# Side-chain swaps in a nanobody against a Sphingomonas EVE domain protein

The target is an EVE domain-containing protein from Sphingomonas. The site is mostly loops, with some strand and helix, and mixes acidic, basic and aromatic side chains.

Target sequence: MAYWFLRSEPEVYGWDHLVKDKVTEWDGIRNYTARNFLKDMQVGDRAILYHSNTEKACAGVMEITRTWQPDGEKGDWASVQVKPVAPLEHHVTLAEMKAEPRLAKIEVLRQSRLSVTPVRDDEWKVLMEMAKG

Starting nanobody (VHH) sequence: QVQLVESGGGLVQAGGSLRLSCAASGFTLSDYNMNWFRRAPGKEREFVAAISAGRGRTFYTDSVQGRFTISRDHAKNTVSLQMNSLRPEDTAVYYCAASEGVYYSGPEYWGQGTRVTVSA

Co-folded model of the target and the binder:
């Protein structure tokens, strides 16, 4: 099982939209590095939905429910299917992540322009601990 | 080189309709997510609507949901915003924008904007 970090602006598509939809295609990714991460995802992988821009905090846990497929008719782009698993009890903020030494190398902080980044097993455990309160 | 040129702005009475158009050149719509943003007098630019690259999923800010419709035309390489049931609060300069991600970051390319004024 691998872990991922997916960014989205809540005004565009956030946790409440995902819960209402129950399942969605995570499409429209047009960055090659993010596309490559989508292609590495497996069914059962977990991801944090991170609310960017106004909230700047982790909001919930999603699950990958289908591996990648072509996104659109042209180009080598990818999309995956996701569903919500659970909201976080505490929305772990960007500021809290930056202040946590155990997350010093987490890709989302180092690759601020990528909407899809990997999370190491040890980083995931830290994030889940922080999300409990 | 990428260019986005908006048209269709103007003065309209509350309750009326207006259709904005954005002509894109220097790229293909399938390569980018297309957006409309707006800036009201004295306010910061805000998200209005988006249509994703590929399958064309649409997203709207809550205040325009059900009143505005974003669409695209691949043959003409244009994106449009149909604005119905307009309110004075919709008065703004409307900007077309293009991005590599619909969900997470601001667009890389912007048009110059088209002014929409909704009178009471």
């Amino acid at each position: 099982m691998a872990y991922w970090f997916l960014r989205s602006e809540p005004e565009v598509y956030g946790w409440d939209h995902l819960v209402k939809d129950k399942v969605t295609e995570w499409d429209g990714i047009r960055n090659y590095t993010a596309r490559n991460f989508l292609k590495d995802m497996q069914v059962g992988d977990r991801a944090i939905l991170y609310h960017s821009n106004t909230e700047k905090a982790c909001a919930g846990v999603m699950e990958i429910t289908r591996t990648w497929q072509p996104d659109g008719e042209k180009g080598d782009w990818a999309s995956v299917q996701v569903k919500p698993v659970a909201p976080l009890e505490h929305h772990v903020t960007l500021a809290e992540m930056k202040a946590e030494p155990r997350l010093a190398k987490i890709e989302v902080l180092r690759q601020s322009r990528l909407s899809v980044t990997p999370v190491r097993d040890d980083e995931w455990k830290v994030l889940m601990e922080m999300a409990k309160g | 080189q990428v260019q986005l040129v908006e048209s269709g702005g103007g003065l309209v009475q509350a309750g009326g309709s207006l259709r904005l158009s954005c002509a894109a050149s220097g790229f293909t719509l399938s390569d980018y997510n297309m957006n409309w943003f707006r800036r009201a007098p004295g306010k910061e630019r805000e998200f209005v609507a988006a249509i994703s690259a590929g399958r064309g999923r649409t997203f709207y800010t809550d205040s325009v949901q059900g009143r505005f419709t974003i669409s695209r035309d691949h043959a003409k390489n244009t994106v449009s915003l149909q604005m119905n049931s307009l309110r004075p609060e919709d008065t703004a300069v409307y900007y077309c924008a293009a991005s590599e991600g619909v969900y997470y970051s601001g667009p890389e390319y912007w048009g110059q904007g088209t002014r929409v004024t909704v009178s009471a």

All structures and outcomes here are computed predictions, with no experimental check. Numbering runs sequentially along each chain and follows no antibody scheme. Each variant is built on and compared with the baseline, meaning the best design so far.

## Y103N

Here's what Y103N does to this binder: it lowers predicted affinity. In CDR3, Y103 rests against target S8, Y13 and W26 and hydrogen-bonds to target D27. Asparagine keeps the backbone pairing with target E9 and touches V12, but loses those other contacts, probably because it is too small to replace the ring.

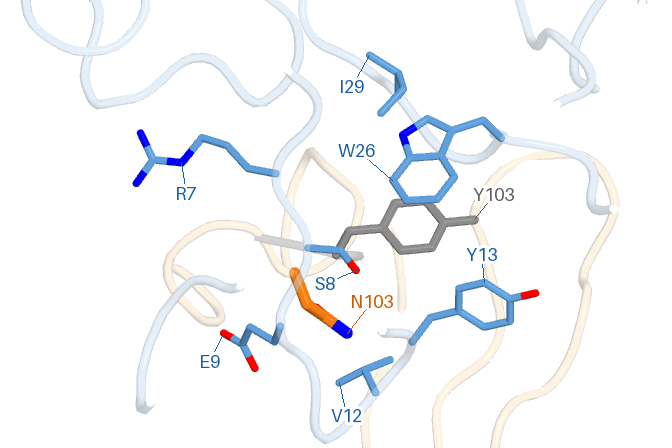
Y103N, with the old side chain in gray, the new one in orange, and target residues including S8, Y13 and W26 in blue. Here and below, any dashes link polar atoms that lie close in one sampled model; a bond that most other predictions lack is treated as absent in the text.

## A53D

According to the prediction, the A53D variant binds worse than the baseline. A53 in CDR2 lies against target R30, and aspartate keeps that contact while adding a salt bridge. The contacts don't explain the drop, though stripping water from a carboxylate may cost more than the bridge repays.

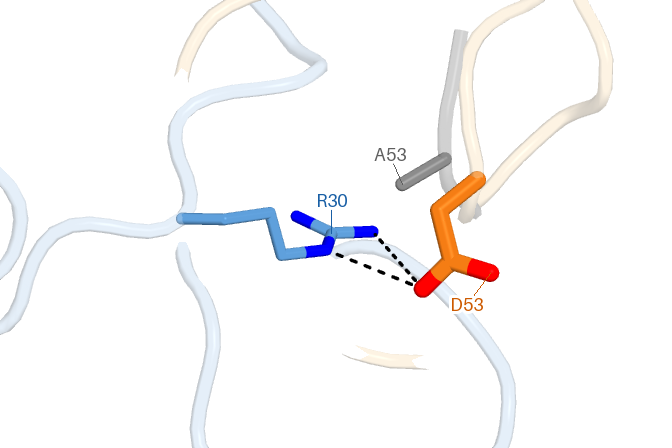
A53D beside target R30.

## R57L

With R57L on the binder, predicted affinity falls far below the baseline's. R57 in CDR2 hydrogen-bonds to target T24 and the E25 backbone, and forms a salt bridge with D27. A leucine side chain can do none of this, a likely reason for the loss, but the variant can't be placed reliably on the target.

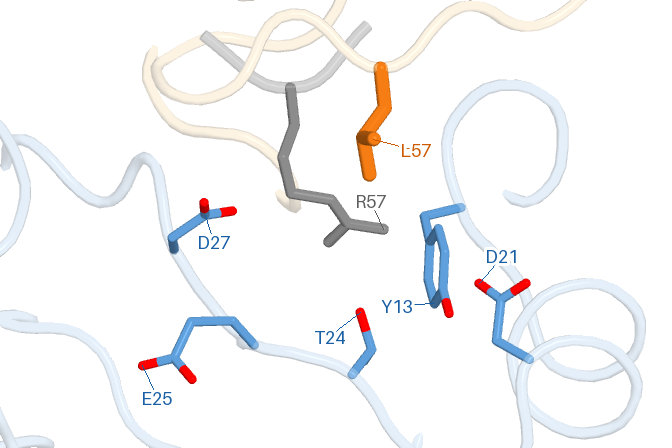
R57L with target T24, E25 and D27.

## G54I

After G54I, the modelled interface is plausibly much less stable. G54 in CDR2 only grazes target R30, D71 and G72, and the isoleucine variant has no dependable binding geometry. The loop may need glycine's small size or its backbone freedom.

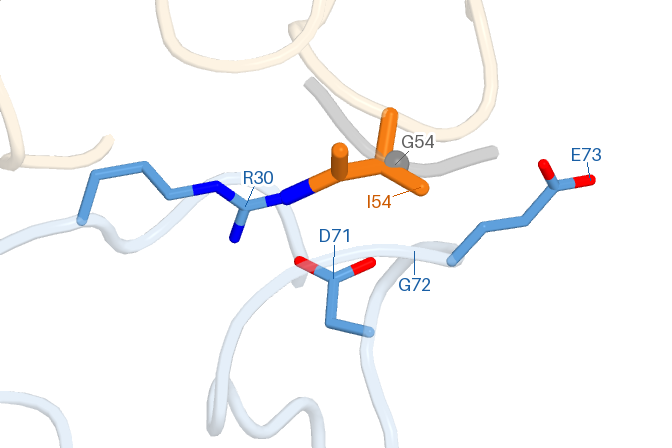
G54I near target R30, D71, G72 and E73.

## G54A/E100G

The G54A/E100G binder is predicted to bind far more weakly than the baseline. One swap adds a methyl group at CDR2 position 54. The other removes the side chain of CDR3's E100, a residue that leans on target R30 and pairs with its backbone. The resulting complex is too uncertain to read, and neither swap can be blamed alone.

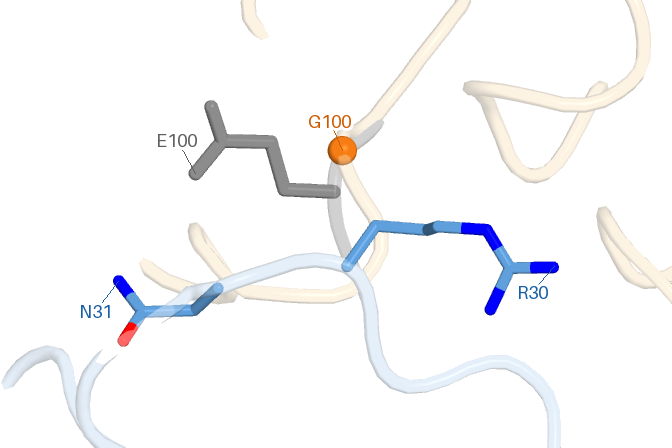
E100G near target R30 and N31, with the variant laid onto the earlier design's pose.

## A53P

For A53P, we'd expect weaker binding than the baseline's. Proline keeps alanine's contact with target R30 and adds one with G28, so lost packing isn't the explanation. Its ring may restrict the CDR2 backbone unfavorably.

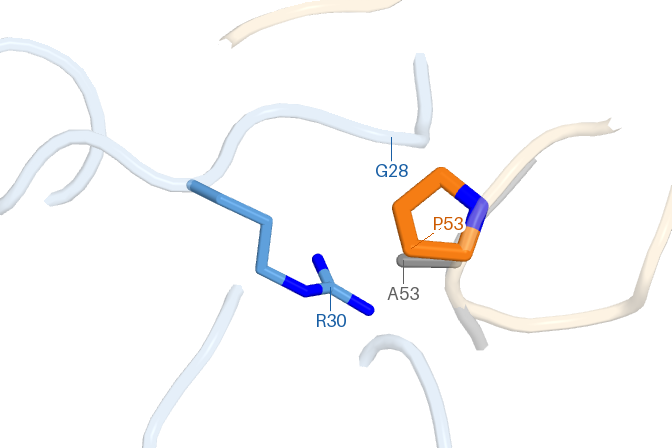
A53P with target G28 and R30.

## A53G/Y103S

Here's what A53G/Y103S does: it sharply lowers predicted affinity. The binder gives up the methyl group against target R30 and the ring against target S8, Y13 and W26, and no trustworthy placement emerges. Y103N makes the missing ring a reasonable suspect, but the two effects aren't separated.

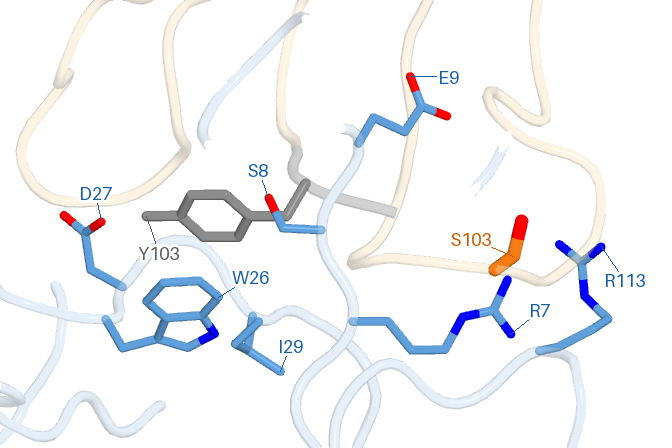
Y103S near target S8, W26 and D27, with the variant overlaid on the earlier design's pose.

## S30W/D31Q

The prediction has S30W/D31Q binding better than the baseline. In CDR1, W30 keeps serine's backbone hydrogen bond to target R30 and also reaches target K74. Binder position 31 only brushes R30, before and after. Tryptophan's broad face suits a lysine's hydrocarbon stem, which could explain the gain, although neither swap is tested alone. Both carry forward.

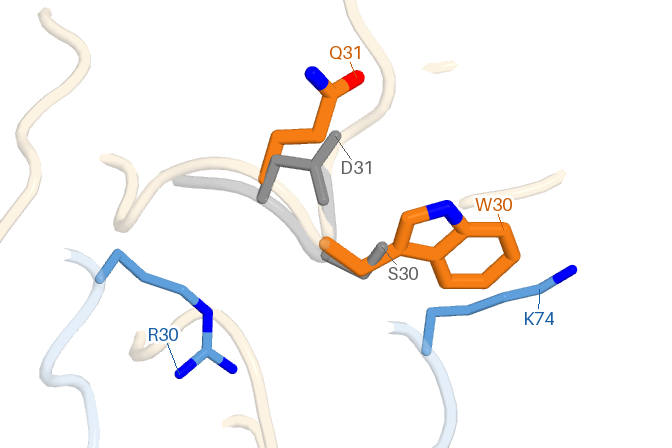
S30W/D31Q with target R30 and K74.

## G101D

With G101D added, computed affinity rises above the baseline's. G101 in CDR3 hardly meets target G28, whereas aspartate hydrogen-bonds to target S115, plausibly giving the loop another anchor.

Contacts shift elsewhere too. Binder W30 reaches target E73, and binder S52 and R55 engage target D27. Binder R57 loses its salt bridge to that aspartate, and binder E100 its hydrogen bond to target N31. G101D joins the baseline.

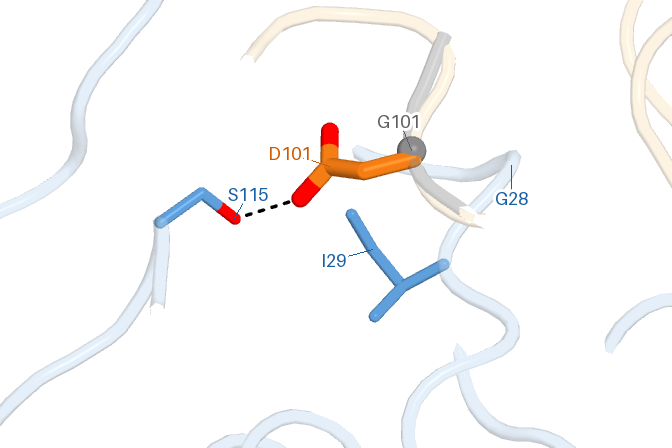
G101D with target G28, I29 and S115.

## G54Y/Y104Q

The predicted interface after G54Y/Y104Q is plausibly far less stable. In the baseline, CDR3's Y104 nestles among target R7, S52, R113 and S115, hydrogen-bonding to R7 and the S112 backbone. Glutamine retains only the packing with R7 and S115. Meanwhile, binder Y54 meets target D71, G72 and E73, but binder W30 and A53 lose their contacts with target E73 and R30, respectively. Either swap could be costly.

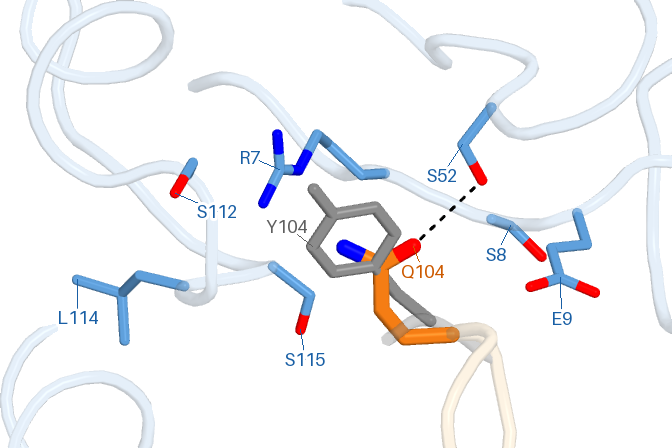
Y104Q among target R7, S52, S112 and S115.

## E100L/V102T

The E100L/V102T binder is computed to bind more weakly than the baseline. Both CDR3 positions keep their backbone pairing, with target R30 and G28 respectively, and L100 still leans on R30. However, T102 loses valine's packing against G28, and binder Y103 loses touch with target I29. A polar group may fit poorly at 102, though removing the negative charge near target R30 could also matter.

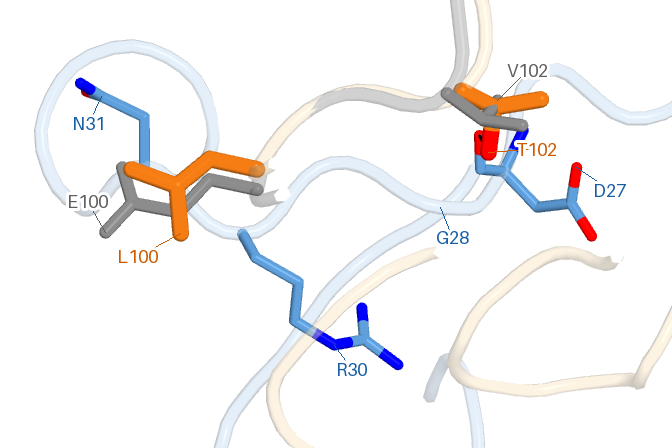
E100L/V102T with target D27, G28, R30 and N31.

## R57E

For R57E, we'd expect binding to be weaker than the baseline's. Here R57 forms a salt bridge with target D21 and hydrogen-bonds to Y13, T24 and the E25 backbone. Glutamate loses all of these and puts a negative charge near target D27. Since neutral leucine also hurts, the common cause is probably the loss of arginine's polar network.

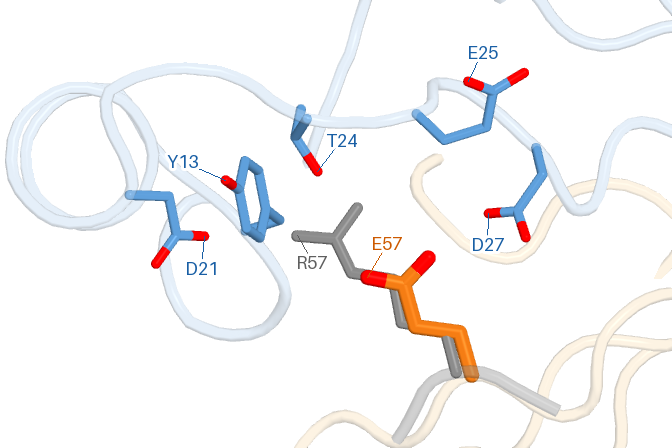
R57E with target Y13, D21, T24, E25 and D27.

## S105L

Here's what S105L does to the binder: it raises predicted affinity. Serine at this CDR3 position scarcely reaches target E9 and R113. Leucine lies against R113, presumably using the arginine's nonpolar stem, and its backbone hydrogen-bonds to E9. Binder R57 also regains its salt bridge with target D27. S105L carries forward.

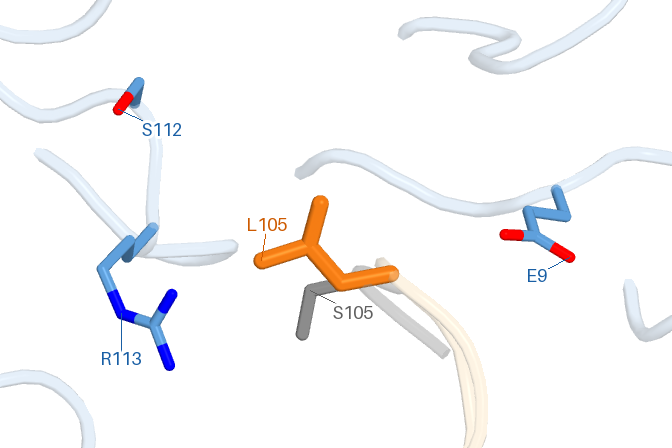
S105L beside target E9, S112 and R113.

## Y103E

According to the prediction, Y103E binds far worse than the baseline. Tyrosine now contacts target S8, Y13, W26, D27 and I29, with hydrogen bonds to D27. Glutamate preserves the backbone pairing with target E9 and touches V12, but brings its charge close to E9's. As with asparagine, the missing ring probably matters, and here repulsion may add to the cost.

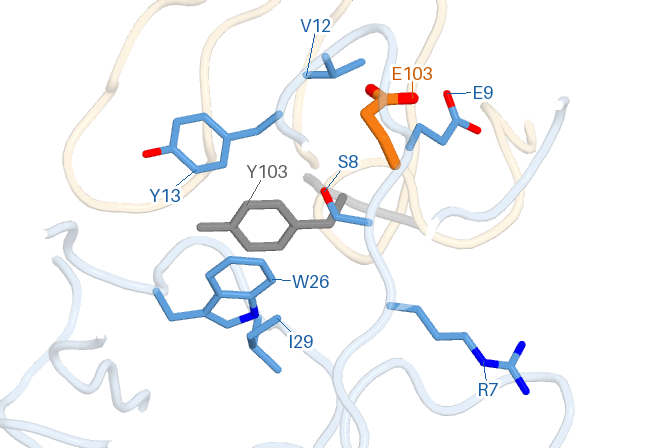
Y103E among target E9, V12, Y13, W26 and I29.

## S52Y

With S52Y on the binder, modelled affinity drops steeply. The CDR2 serine hydrogen-bonds to target D27, and tyrosine trades that bond for packing against D27 and G28. Binder R55 also loses its packing with target E25 and D27, and binder R57 its hydrogen bond to target Y13. The larger side chain seems to disturb its neighbors.

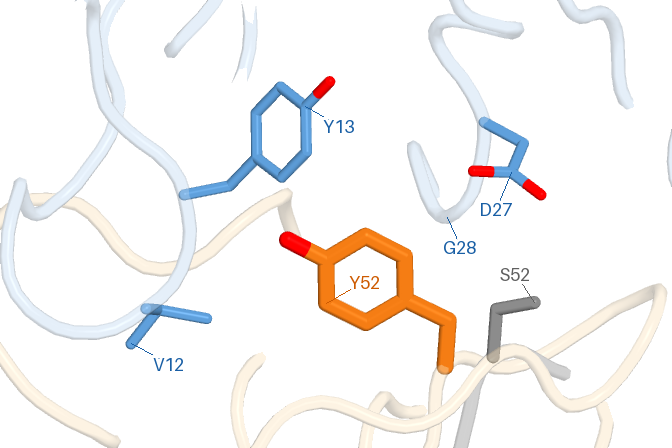
S52Y with target V12, Y13, D27 and G28.

## G54K

After G54K, the computed interface is plausibly much less stable. Lysine presses against target D71 and G72, which glycine only skims, but forms no salt bridge. Binder W30 loses its hold on target R30 and K74, and binder A53 comes off R30. This again suggests that a side chain at 54 fits badly.

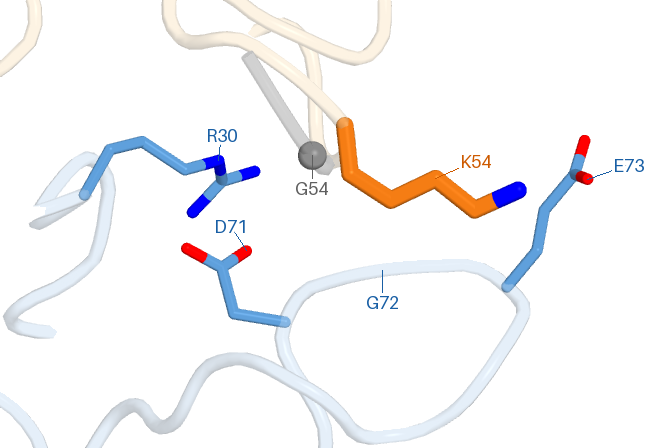
G54K near target R30, D71, G72 and E73.

## L105I

The L105I binder is predicted to bind more weakly than the baseline. Isoleucine still touches target R113, but the backbone hydrogen bond to target E9 disappears, as does binder R57's salt bridge with target D27. Branching closer to the backbone may shift the loop.

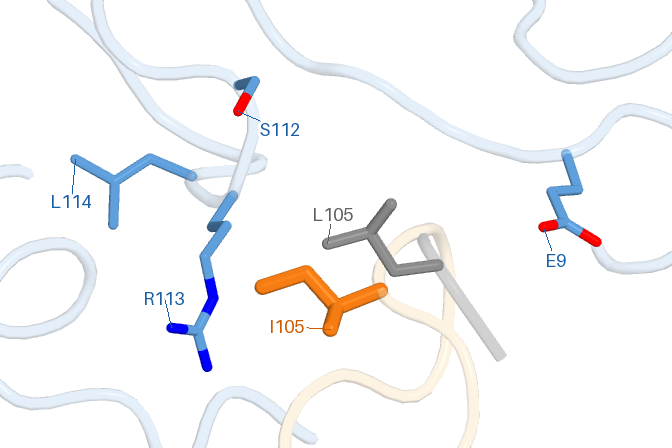
L105I with target E9, S112, R113 and L114.

## S52R/G54E

For S52R/G54E, we'd expect far weaker binding than the baseline's. R52 replaces serine's hydrogen bond to target D27 with a salt bridge. E54, where glycine made little contact, bridges to target R30 and hydrogen-bonds to the K74 backbone.

Against that, binder N33 and R55 lose their packing with target G28 and E25, respectively, and binder R57 loses its bond to target Y13. Crowding in CDR2 would fit the other swaps at both positions, though each swap's share is unknown.

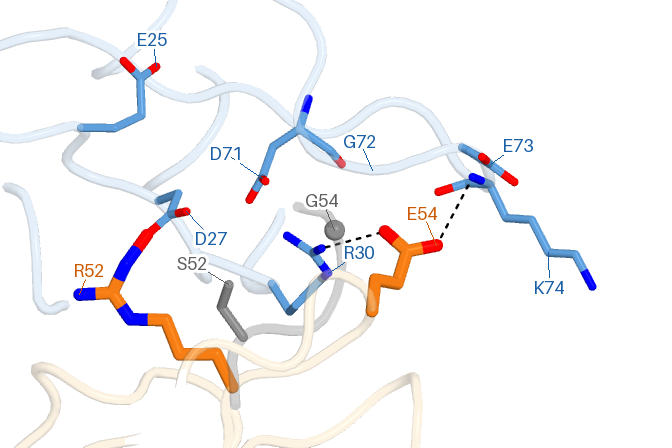
S52R/G54E with target D27, R30, G72 and K74.

## The best design: S30W/D31Q/G101D/S105L

Final sequence: QVQLVESGGGLVQAGGSLRLSCAASGFTLWQYNMNWFRRAPGKEREFVAAISAGRGRTFYTDSVQGRFTISRDHAKNTVSLQMNSLRPEDTAVYYCAASEDVYYLGPEYWGQGTRVTVSA

This design is predicted to bind far better than the starting nanobody, and its interface is modelled with confidence.

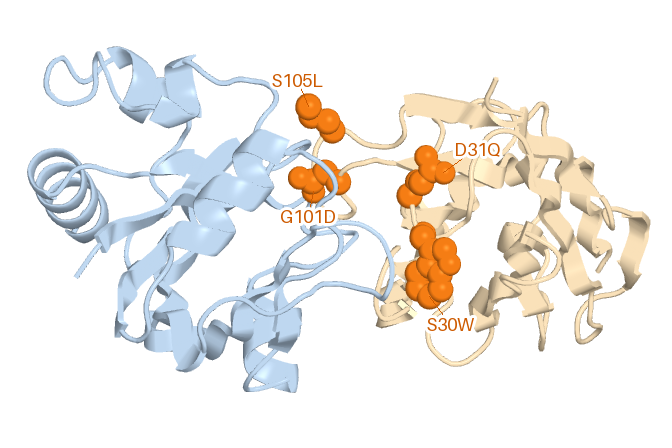
The whole final complex, with the target in pale blue, the binder in pale orange, and side chains that differ from the start as orange spheres.

## What this target wants from a binder

In CDR3, the predictions favor backbone hydrogen bonds to target E9, G28 and R30, supported by well-fitted side chains. They prefer tyrosine at 103 against target Y13 and W26, aspartate at 101 for target S115, and leucine over serine or isoleucine at 105 against target R113. Binder E100, V102 and Y104 look worth keeping, as does CDR1's W30 against target E73 and K74, but that evidence comes only from paired swaps.

In CDR2, they favor arginine at 57 facing target D21 and D27, with small residues nearby: serine at 52, alanine at 53 and glycine at 54.

They disfavor bulk at binder position 52, every side chain tried at 54, proline at 53, and acids at 53, 57 or 103. A new salt bridge doesn't guarantee better predicted binding, so check what the neighboring residues lose.